# Reading an antibody interface on a VOC family protein

The surface this antibody Fv covers is a stretch of β-strands and neighbouring loops on a VOC family protein from an unclassified Salinibacterium. It mixes hydrophobic side chains, charged groups and glycine-rich segments.

Target sequence: MKTNPYLSFRDNAREALTYYQSVFGGTTEIHTFADFNASEDPDEQEWVMHGQLESPAGITLMMADTPKTQEYAPGGPMSISIAGFLSEKAAIENYWDKLCDGGRIDMPLERAEWGGIFGMVLDRYSVNWIVSISDDNETR

Starting design: VH: QVQLVQSGAEVKKPGSSVKVSCKASGYTFTSSVISWVRQAPGQGLEWIGGIFPQYNYANYNAKFQGRVTITVDKSTTTAYMELSSLRSEDTAVYFCARDPLFSAPDNTGVWGQGTTVTVSS VL: DIQMTQSPSSLSASVGDRVTITCKASQSVNIFLAWYQQKPGKAPKFLIYAADYLQSGVPDRFSGSGSGTDFTLTISSLQPEDFATYFCQQDKYYPFTFGQGTKLEIK

Modelled complex:
Amino acid sequence: MKTNPYLSFRDNAREALTYYQSVFGGTTEIHTFADFNASEDPDEQEWVMHGQLESPAGITLMMADTPKTQEYAPGGPMSISIAGFLSEKAAIENYWDKLCDGGRIDMPLERAEWGGIFGMVLDRYSVNWIVSISDDNETR
Amino acid sequence: QVQLVQSGAEVKKPGSSVKVSCKASGYTFTSSVISWVRQAPGQGLEWIGGIFPQYNYANYNAKFQGRVTITVDKSTTTAYMELSSLRSEDTAVYFCARDPLFSAPDNTGVWGQGTTVTVSS
Amino acid sequence: DIQMTQSPSSLSASVGDRVTITCKASQSVNIFLAWYQQKPGKAPKFLIYAADYLQSGVPDRFSGSGSGTDFTLTISSLQPEDFATYFCQQDKYYPFTFGQGTKLEIK
């Protein structure tokens, strides 16, 4: 049993998925509304009904576009956390740099008062990321 | 009900400081950003800065950096904006506002009633 | 800093009119644009956030549209209480800059 982030977009989940693949690496899978006959709206045929990224580091992101028949409300209280150890610092800093490209850095990735390294960025697709690197030197 | 209630009007001399308070109620104080905005007489709106109360972390407009400090007191659910080295052009109404984006438990944005700061010799 | 340019700066209209106010950002702010209404002597009031999401309690005659650099506030049938100054603000890039405002007056 797992939980995974499931991101909702107005109509640009395909572009977002491609971007996250460029950040995290790995493989993507896209199923459109047309693939499942899930919409009669011609504008929605190529919209993403389900998209998924699986990264080499074990990051899973799922996402979809929102049909016009459903209310879309961007935002909310949710963020995606990337948490790692000092042994993963270089990889996490590389993800951070790419997430920040075109984003709004709300807290730079720096040592926090409560310990460890912490940063917060709103990315170019308006997804909020919390990134932390523990002082602990633990491996898998 | 979400409310932001600000401290009263202030008259200040050039070179002094002012500290405006913004008391929040009706929501979990640490769940949303509090921003500070000012409006000079007959002018538009100018963003001063904002604070993430959960992290005690503030972002500032570089125009004011070095003169402005934004803080919170979580125990009284109150945000503060202190502006130092006051000049006559700092005469304005100062507002606090709750950012609706990424807020909990709902996305309700609200403004305080404003605090008039007059800087005159 | 991101420059926000509103058009028009002022506007006269009659009750019942459809009114459109535009806001242009000097670079893309994605959907991070808010609209505010301000009446004289009062604090601004949130109308719209995230380009097109209506704040609770705002009448549905108000709507927002756009993404990237070009944004529009529309009032579908103007009411007497809608005469005010309207501001846009981007909240993608610090500092979160406002447009210069659009004053909507009764004709």

Binder residues carry the prefix VH or VL, and residues without a prefix belong to the target. Numbering runs sequentially along each chain. All structures and effects on binding described here are computed predictions, not laboratory measurements.

Each variant is made from the best design so far, called the template, and compared with it. Swaps are carried forward only when they improve on it.

## CDR-H2 and the surrounding loops

VH Y55 lies against M107, W114, F118 and M120. Is complex formation favoured or disfavoured by VH Y55I?

Prediction: Disfavoured. The variant cannot be placed reliably on the target. Isoleucine is hydrophobic, but its short, branched side chain probably cannot cover this broad patch of methionines and aromatics as a ring does.

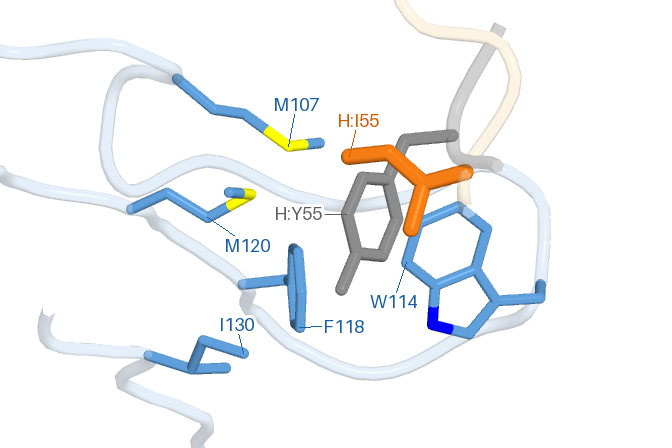
VH Y55I, with the old side chain in gray, the new one in orange, and target residues M107, W114, F118 and M120 in blue. The close-ups each come from a single predicted structure, whose polar contacts are dashed; only those that persist from model to model count as bonds in the text.

VL F32 touches L122, while VL Y94 rests against D106 and hydrogen-bonds to it. Would replacing the template with VL F32L + VL Y94S improve our hit?

Prediction: No, a setback. No dependable binding geometry emerges. Both swaps shrink aromatic side chains and may leave gaps, though their effects cannot be separated.

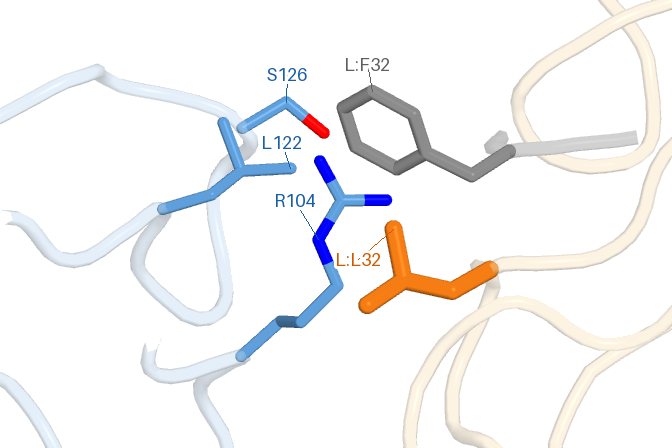
VL F32L beside target residues R104, L122 and S126.

VH N107 only grazes P74, G75 and G76. Does VH N107S confer improved recognition of the target?

Prediction: No; recognition is essentially unaffected. Serine makes no lasting contact, which suggests that the asparagine contributes little.

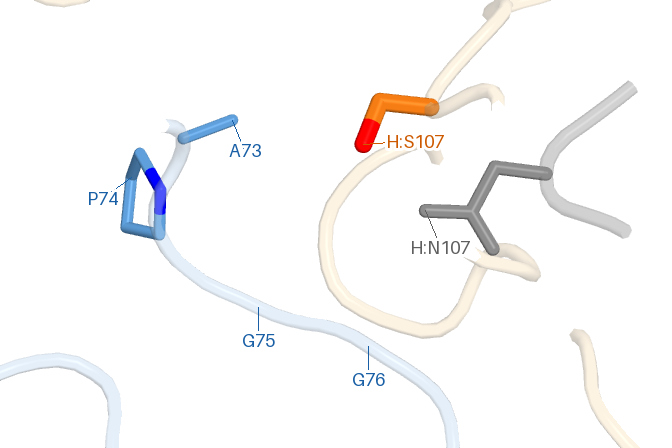
VH N107S near target residues A73 to G76.

VH Y57 leans on M107 and P108. Does VH Y57T favour or disfavour the complex?

Prediction: It disfavours it. The binder's position becomes uncertain. Threonine is probably too short to replace the ring's contact with methionine and proline.

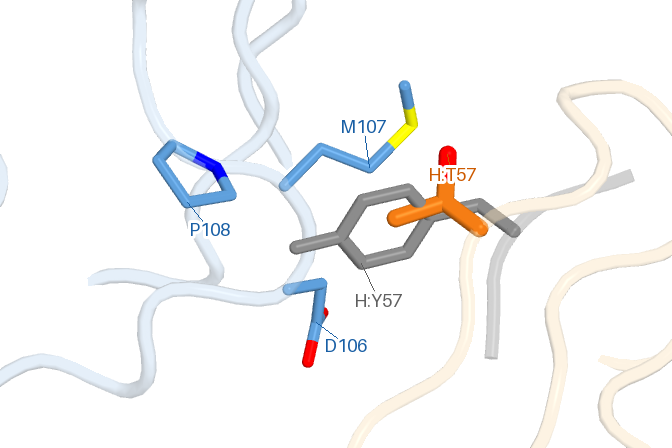
VH Y57T with target residues D106, M107 and P108.

VH Y55 covers the patch of M107, W114, F118 and M120. Would VH Y55F give us a better hit?

Prediction: No, it's a lateral change, and tyrosine stays. Phenylalanine keeps M107, F118 and M120 but loses W114. The ring seems to do the work, with the hydroxyl and the W114 contact dispensable.

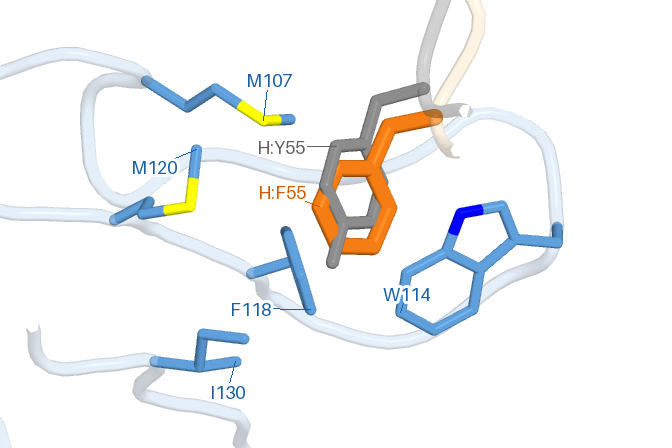
VH Y55F with target residues M107, W114, F118 and M120.

VL Y94 meets D106 through both packing and a hydrogen bond. Does VL Y94D improve recognition?

Prediction: No, recognition worsens. The modelled complex is too uncertain to show new contacts. Aspartate lacks the ring's reach, and its negative charge may also repel D106.

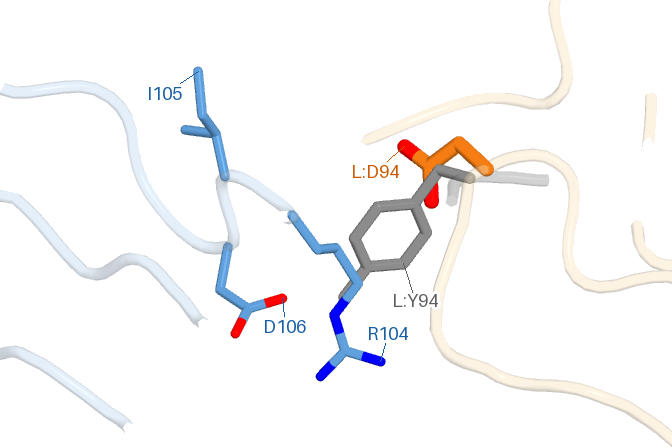
VL Y94D beside target residues R104, I105 and D106.

VH F52 sits against D106 and M120. Is complex formation favoured or disfavoured by VH F52Y?

Prediction: Disfavoured. No clear bound arrangement is found. The only addition is a hydroxyl, which may crowd the site or be buried without a hydrogen-bond partner.

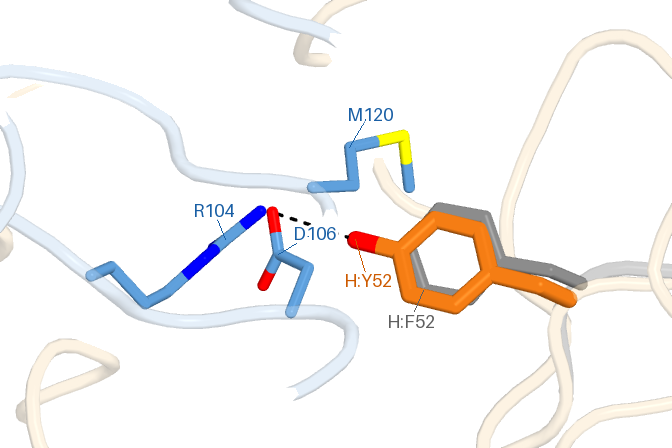
VH F52Y among target residues R104, D106 and M120.

VH N107 brushes the loop from P74 to G76. Would moving to VH N107T improve our hit?

Prediction: No, a sideways step. Like serine, threonine finds no stable contact, consistent with a peripheral position that accepts small polar residues.

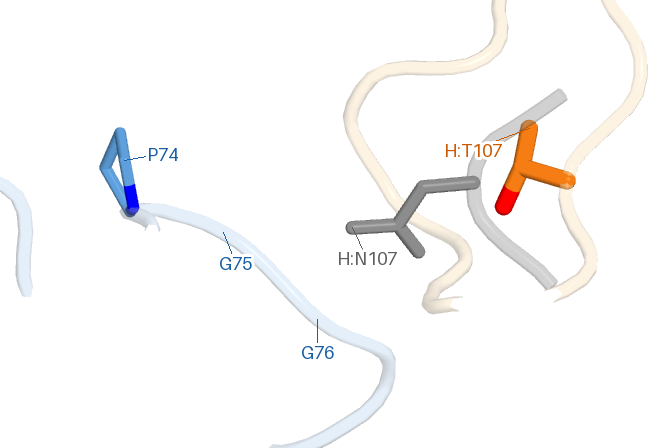
VH N107T near target residues P74, G75 and G76.

VH Y55 spans the hydrophobic patch around F118, and VH S103 just reaches G76. Does VH Y55V + VH S103W confer improved recognition?

Prediction: No, it worsens. The new contacts cannot be assigned reliably. The isoleucine result makes loss of the VH Y55 ring a plausible cause, but the bulky tryptophan could also interfere.

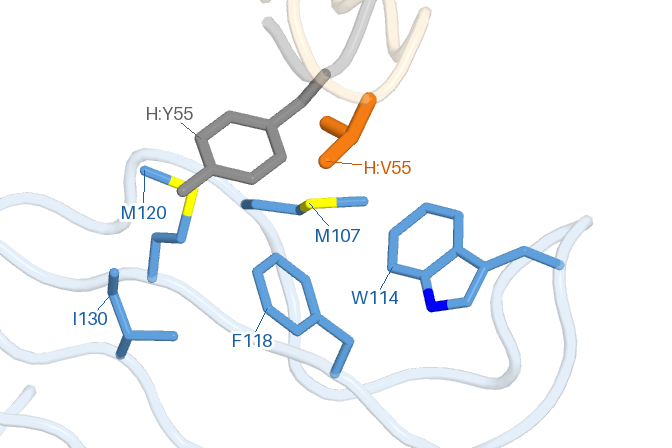
VH Y55V with target residues M107, W114, F118 and M120.

VH Y57 contacts M107 and P108. Is the complex favoured or disfavoured by VH Y57L?

Prediction: Disfavoured. The binder has no well-defined placement. Leucine is larger and more hydrophobic than threonine yet also falls short, suggesting that tyrosine's shape or reach matters.

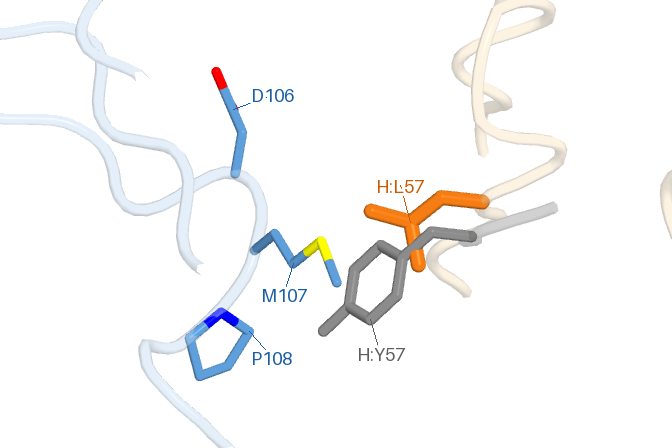
VH Y57L beside target residues D106, M107 and P108.

## The CDR3 loops

VL Y94 lies against D106 and forms a hydrogen bond with it. Would exchanging the template for VL Y94N improve our hit?

Prediction: No, a step back. The bound geometry is unresolved. Asparagine is neutral and can hydrogen-bond, so repulsion alone cannot explain the losses here. Tyrosine's length and ring probably matter.

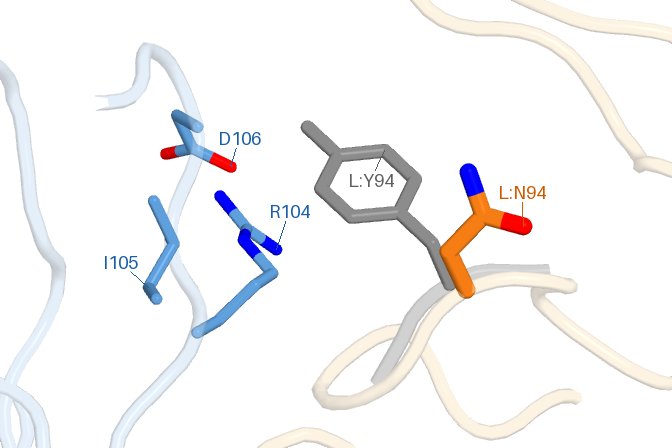
VL Y94N laid onto the earlier design's pose, with target residues R104, I105 and D106.

VL K92 makes only glancing contact with G102 and R104. Does VL K92R confer improved recognition?

Prediction: Yes, recognition improves, and this becomes the template. Arginine settles against G102 and hydrogen-bonds to the G103 backbone. Elsewhere, VH D99 and VL D91 gain salt bridges to R104, and VL F32 gains contact with G103. Arginine keeps lysine's charge but offers a broader set of hydrogen-bond donors, which may anchor the loop on the accessible glycine backbone and help align its neighbours.

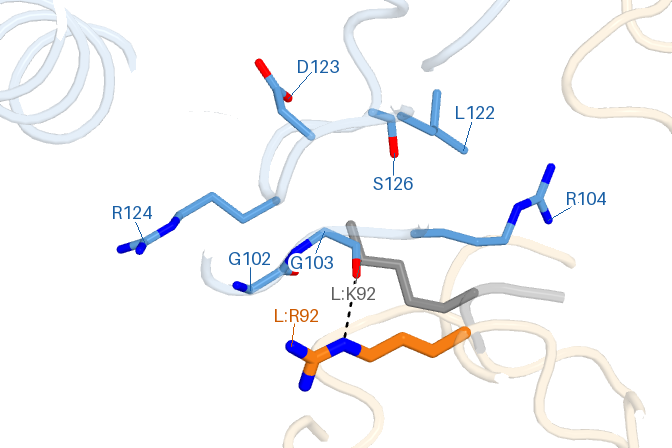
VL K92R with target residues G102 to R104 and L122 to R124.

VH L101 shares a backbone-to-backbone hydrogen bond with G76. Is complex formation favoured or disfavoured by VH L101W?

Prediction: Strongly favoured, and the swap joins the template. Tryptophan keeps that bond and adds side-chain contact with L122 and S126. Its large ring probably fills space that leucine leaves open, outweighing the loss of a hydrogen bond from VH N107 to the P74 backbone.

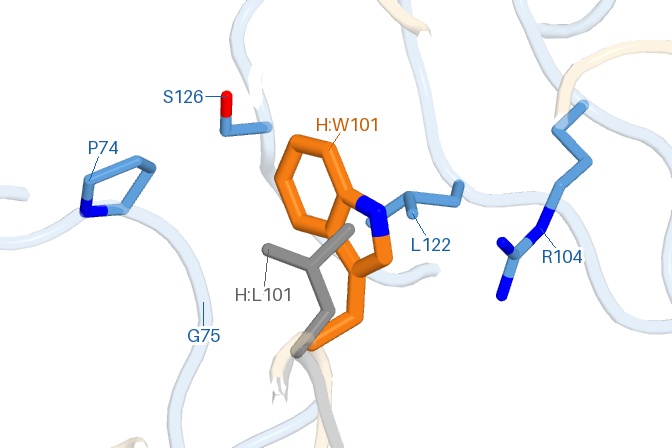
VH L101W among target residues P74, G75, R104, L122 and S126.

VL R92 engages G102 and the G103 backbone, while VL F96 rests on R104. Would VL R92T + VL F96Y make a better hit than the template?

Prediction: No, a large setback. Threonine only skims G102 to R104, while tyrosine keeps the R104 contact. Hydrogen bonds also disappear between VH W101 and G76, VL D91 and R104, and VL Y94 and D106. New packing of VH Y57 on P108, VH W101 on G75 and VL F32 on D123 does not compensate. The interface appears to shift, though neither swap can be blamed alone.

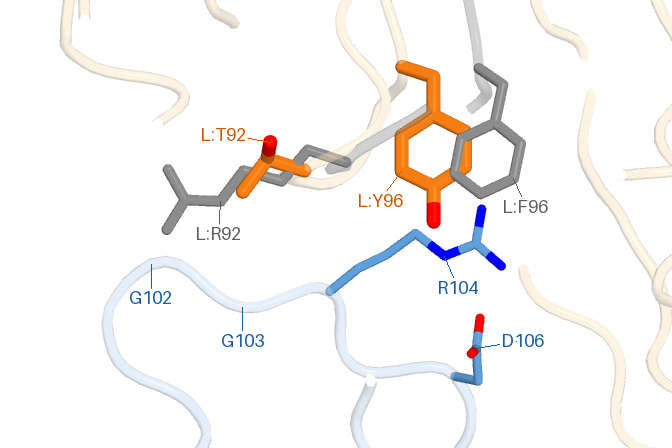
VL R92T + VL F96Y with target residues G102, G103, R104 and D106.

## CDR-H2 and the CDR1 loops

In the current template, VH Y57 lies against M107. Does VH Y57I improve recognition?

Prediction: No, recognition worsens sharply. Isoleucine still touches M107, but VH Y55 no longer does. The tyrosine may help position its neighbour, which would also fit the threonine and leucine results.

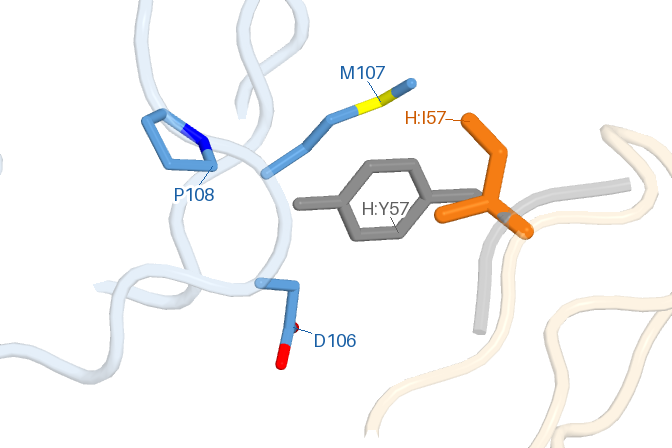
VH Y57I near target residues D106, M107 and P108.

VH V33 has no consistent target contact, and VL I31 lightly brushes R124 and S126. Does VH V33Q + VL I31F favour or disfavour complex formation?

Prediction: It favours it, and both swaps enter the template. The glutamine just reaches R104, the phenylalanine lies against R124, and VL N30 gains a hydrogen bond to the G102 backbone. An aromatic face suits arginine's long, flat-ended side chain, but neither swap is tested alone, so the credit remains open.

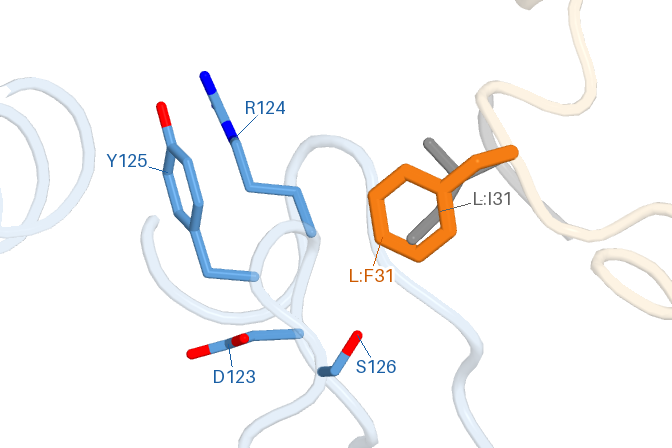
VL I31F beside target residues D123, R124, Y125 and S126.

VL F32 now contacts G103, R104 and L122. Would adopting VL F32Y improve our hit?

Prediction: No, a setback. Tyrosine keeps R104 and L122, loses G103, and adds hydrogen bonds to the backbone of L122 and D123. These contacts do not clearly explain the result. Burying the hydroxyl may cost more than its bonds return.

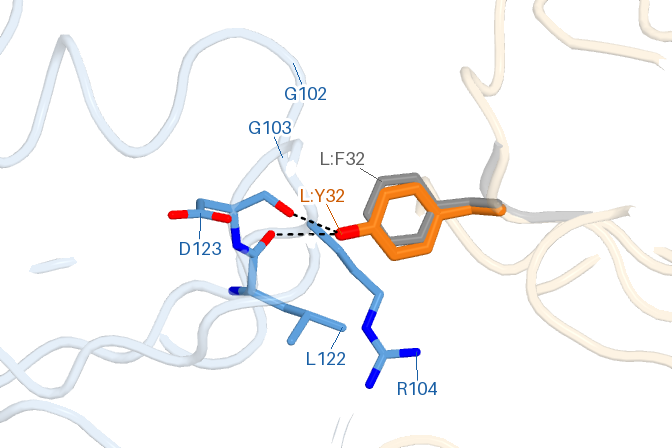
VL F32Y among target residues G103, R104, L122 and D123.

## The whole interface

The best design carries VH V33Q + VH L101W + VL I31F + VL K92R. It is predicted to be far better than the starting design, and its interface is modelled with confidence.

Final design: VH: QVQLVQSGAEVKKPGSSVKVSCKASGYTFTSSQISWVRQAPGQGLEWIGGIFPQYNYANYNAKFQGRVTITVDKSTTTAYMELSSLRSEDTAVYFCARDPWFSAPDNTGVWGQGTTVTVSS VL: DIQMTQSPSSLSASVGDRVTITCKASQSVNFFLAWYQQKPGKAPKFLIYAADYLQSGVPDRFSGSGSGTDFTLTISSLQPEDFATYFCQQDRYYPFTFGQGTKLEIK

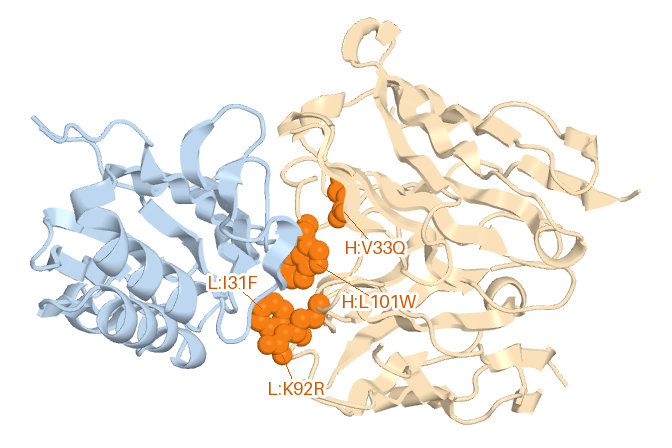
The final complex, with the target in pale blue, the binder in pale orange and the side chains that differ from the start as orange spheres.

What does this target want from a binder? Over the hydrophobic patch of M107, F118 and M120, the predictions favour aromatic rings: phenylalanine at VH 52, tyrosine or phenylalanine at VH 55, and tyrosine at VH 57. Tryptophan at VH 101, reaching L122 and S126, gives the largest predicted gain.

Along G102 to D106, they favour arginine at VL 92 to engage the backbone and tyrosine at VL 94 to meet D106. In the modelled complex, VH D99 and VL D91 pair with R104, while VL F32 and VL F96 lie against it. Phenylalanine at VL 31, facing R124, is favoured in combination with glutamine at VH 33.

The predictions argue against aliphatic replacements at VH 55 or VH 57, short polar residues at VH 57 or VL 94, an added hydroxyl at VH 52 or VL 32, and the pairing VL R92T + VL F96Y. Small polar swaps at VH 107 are expected to change little.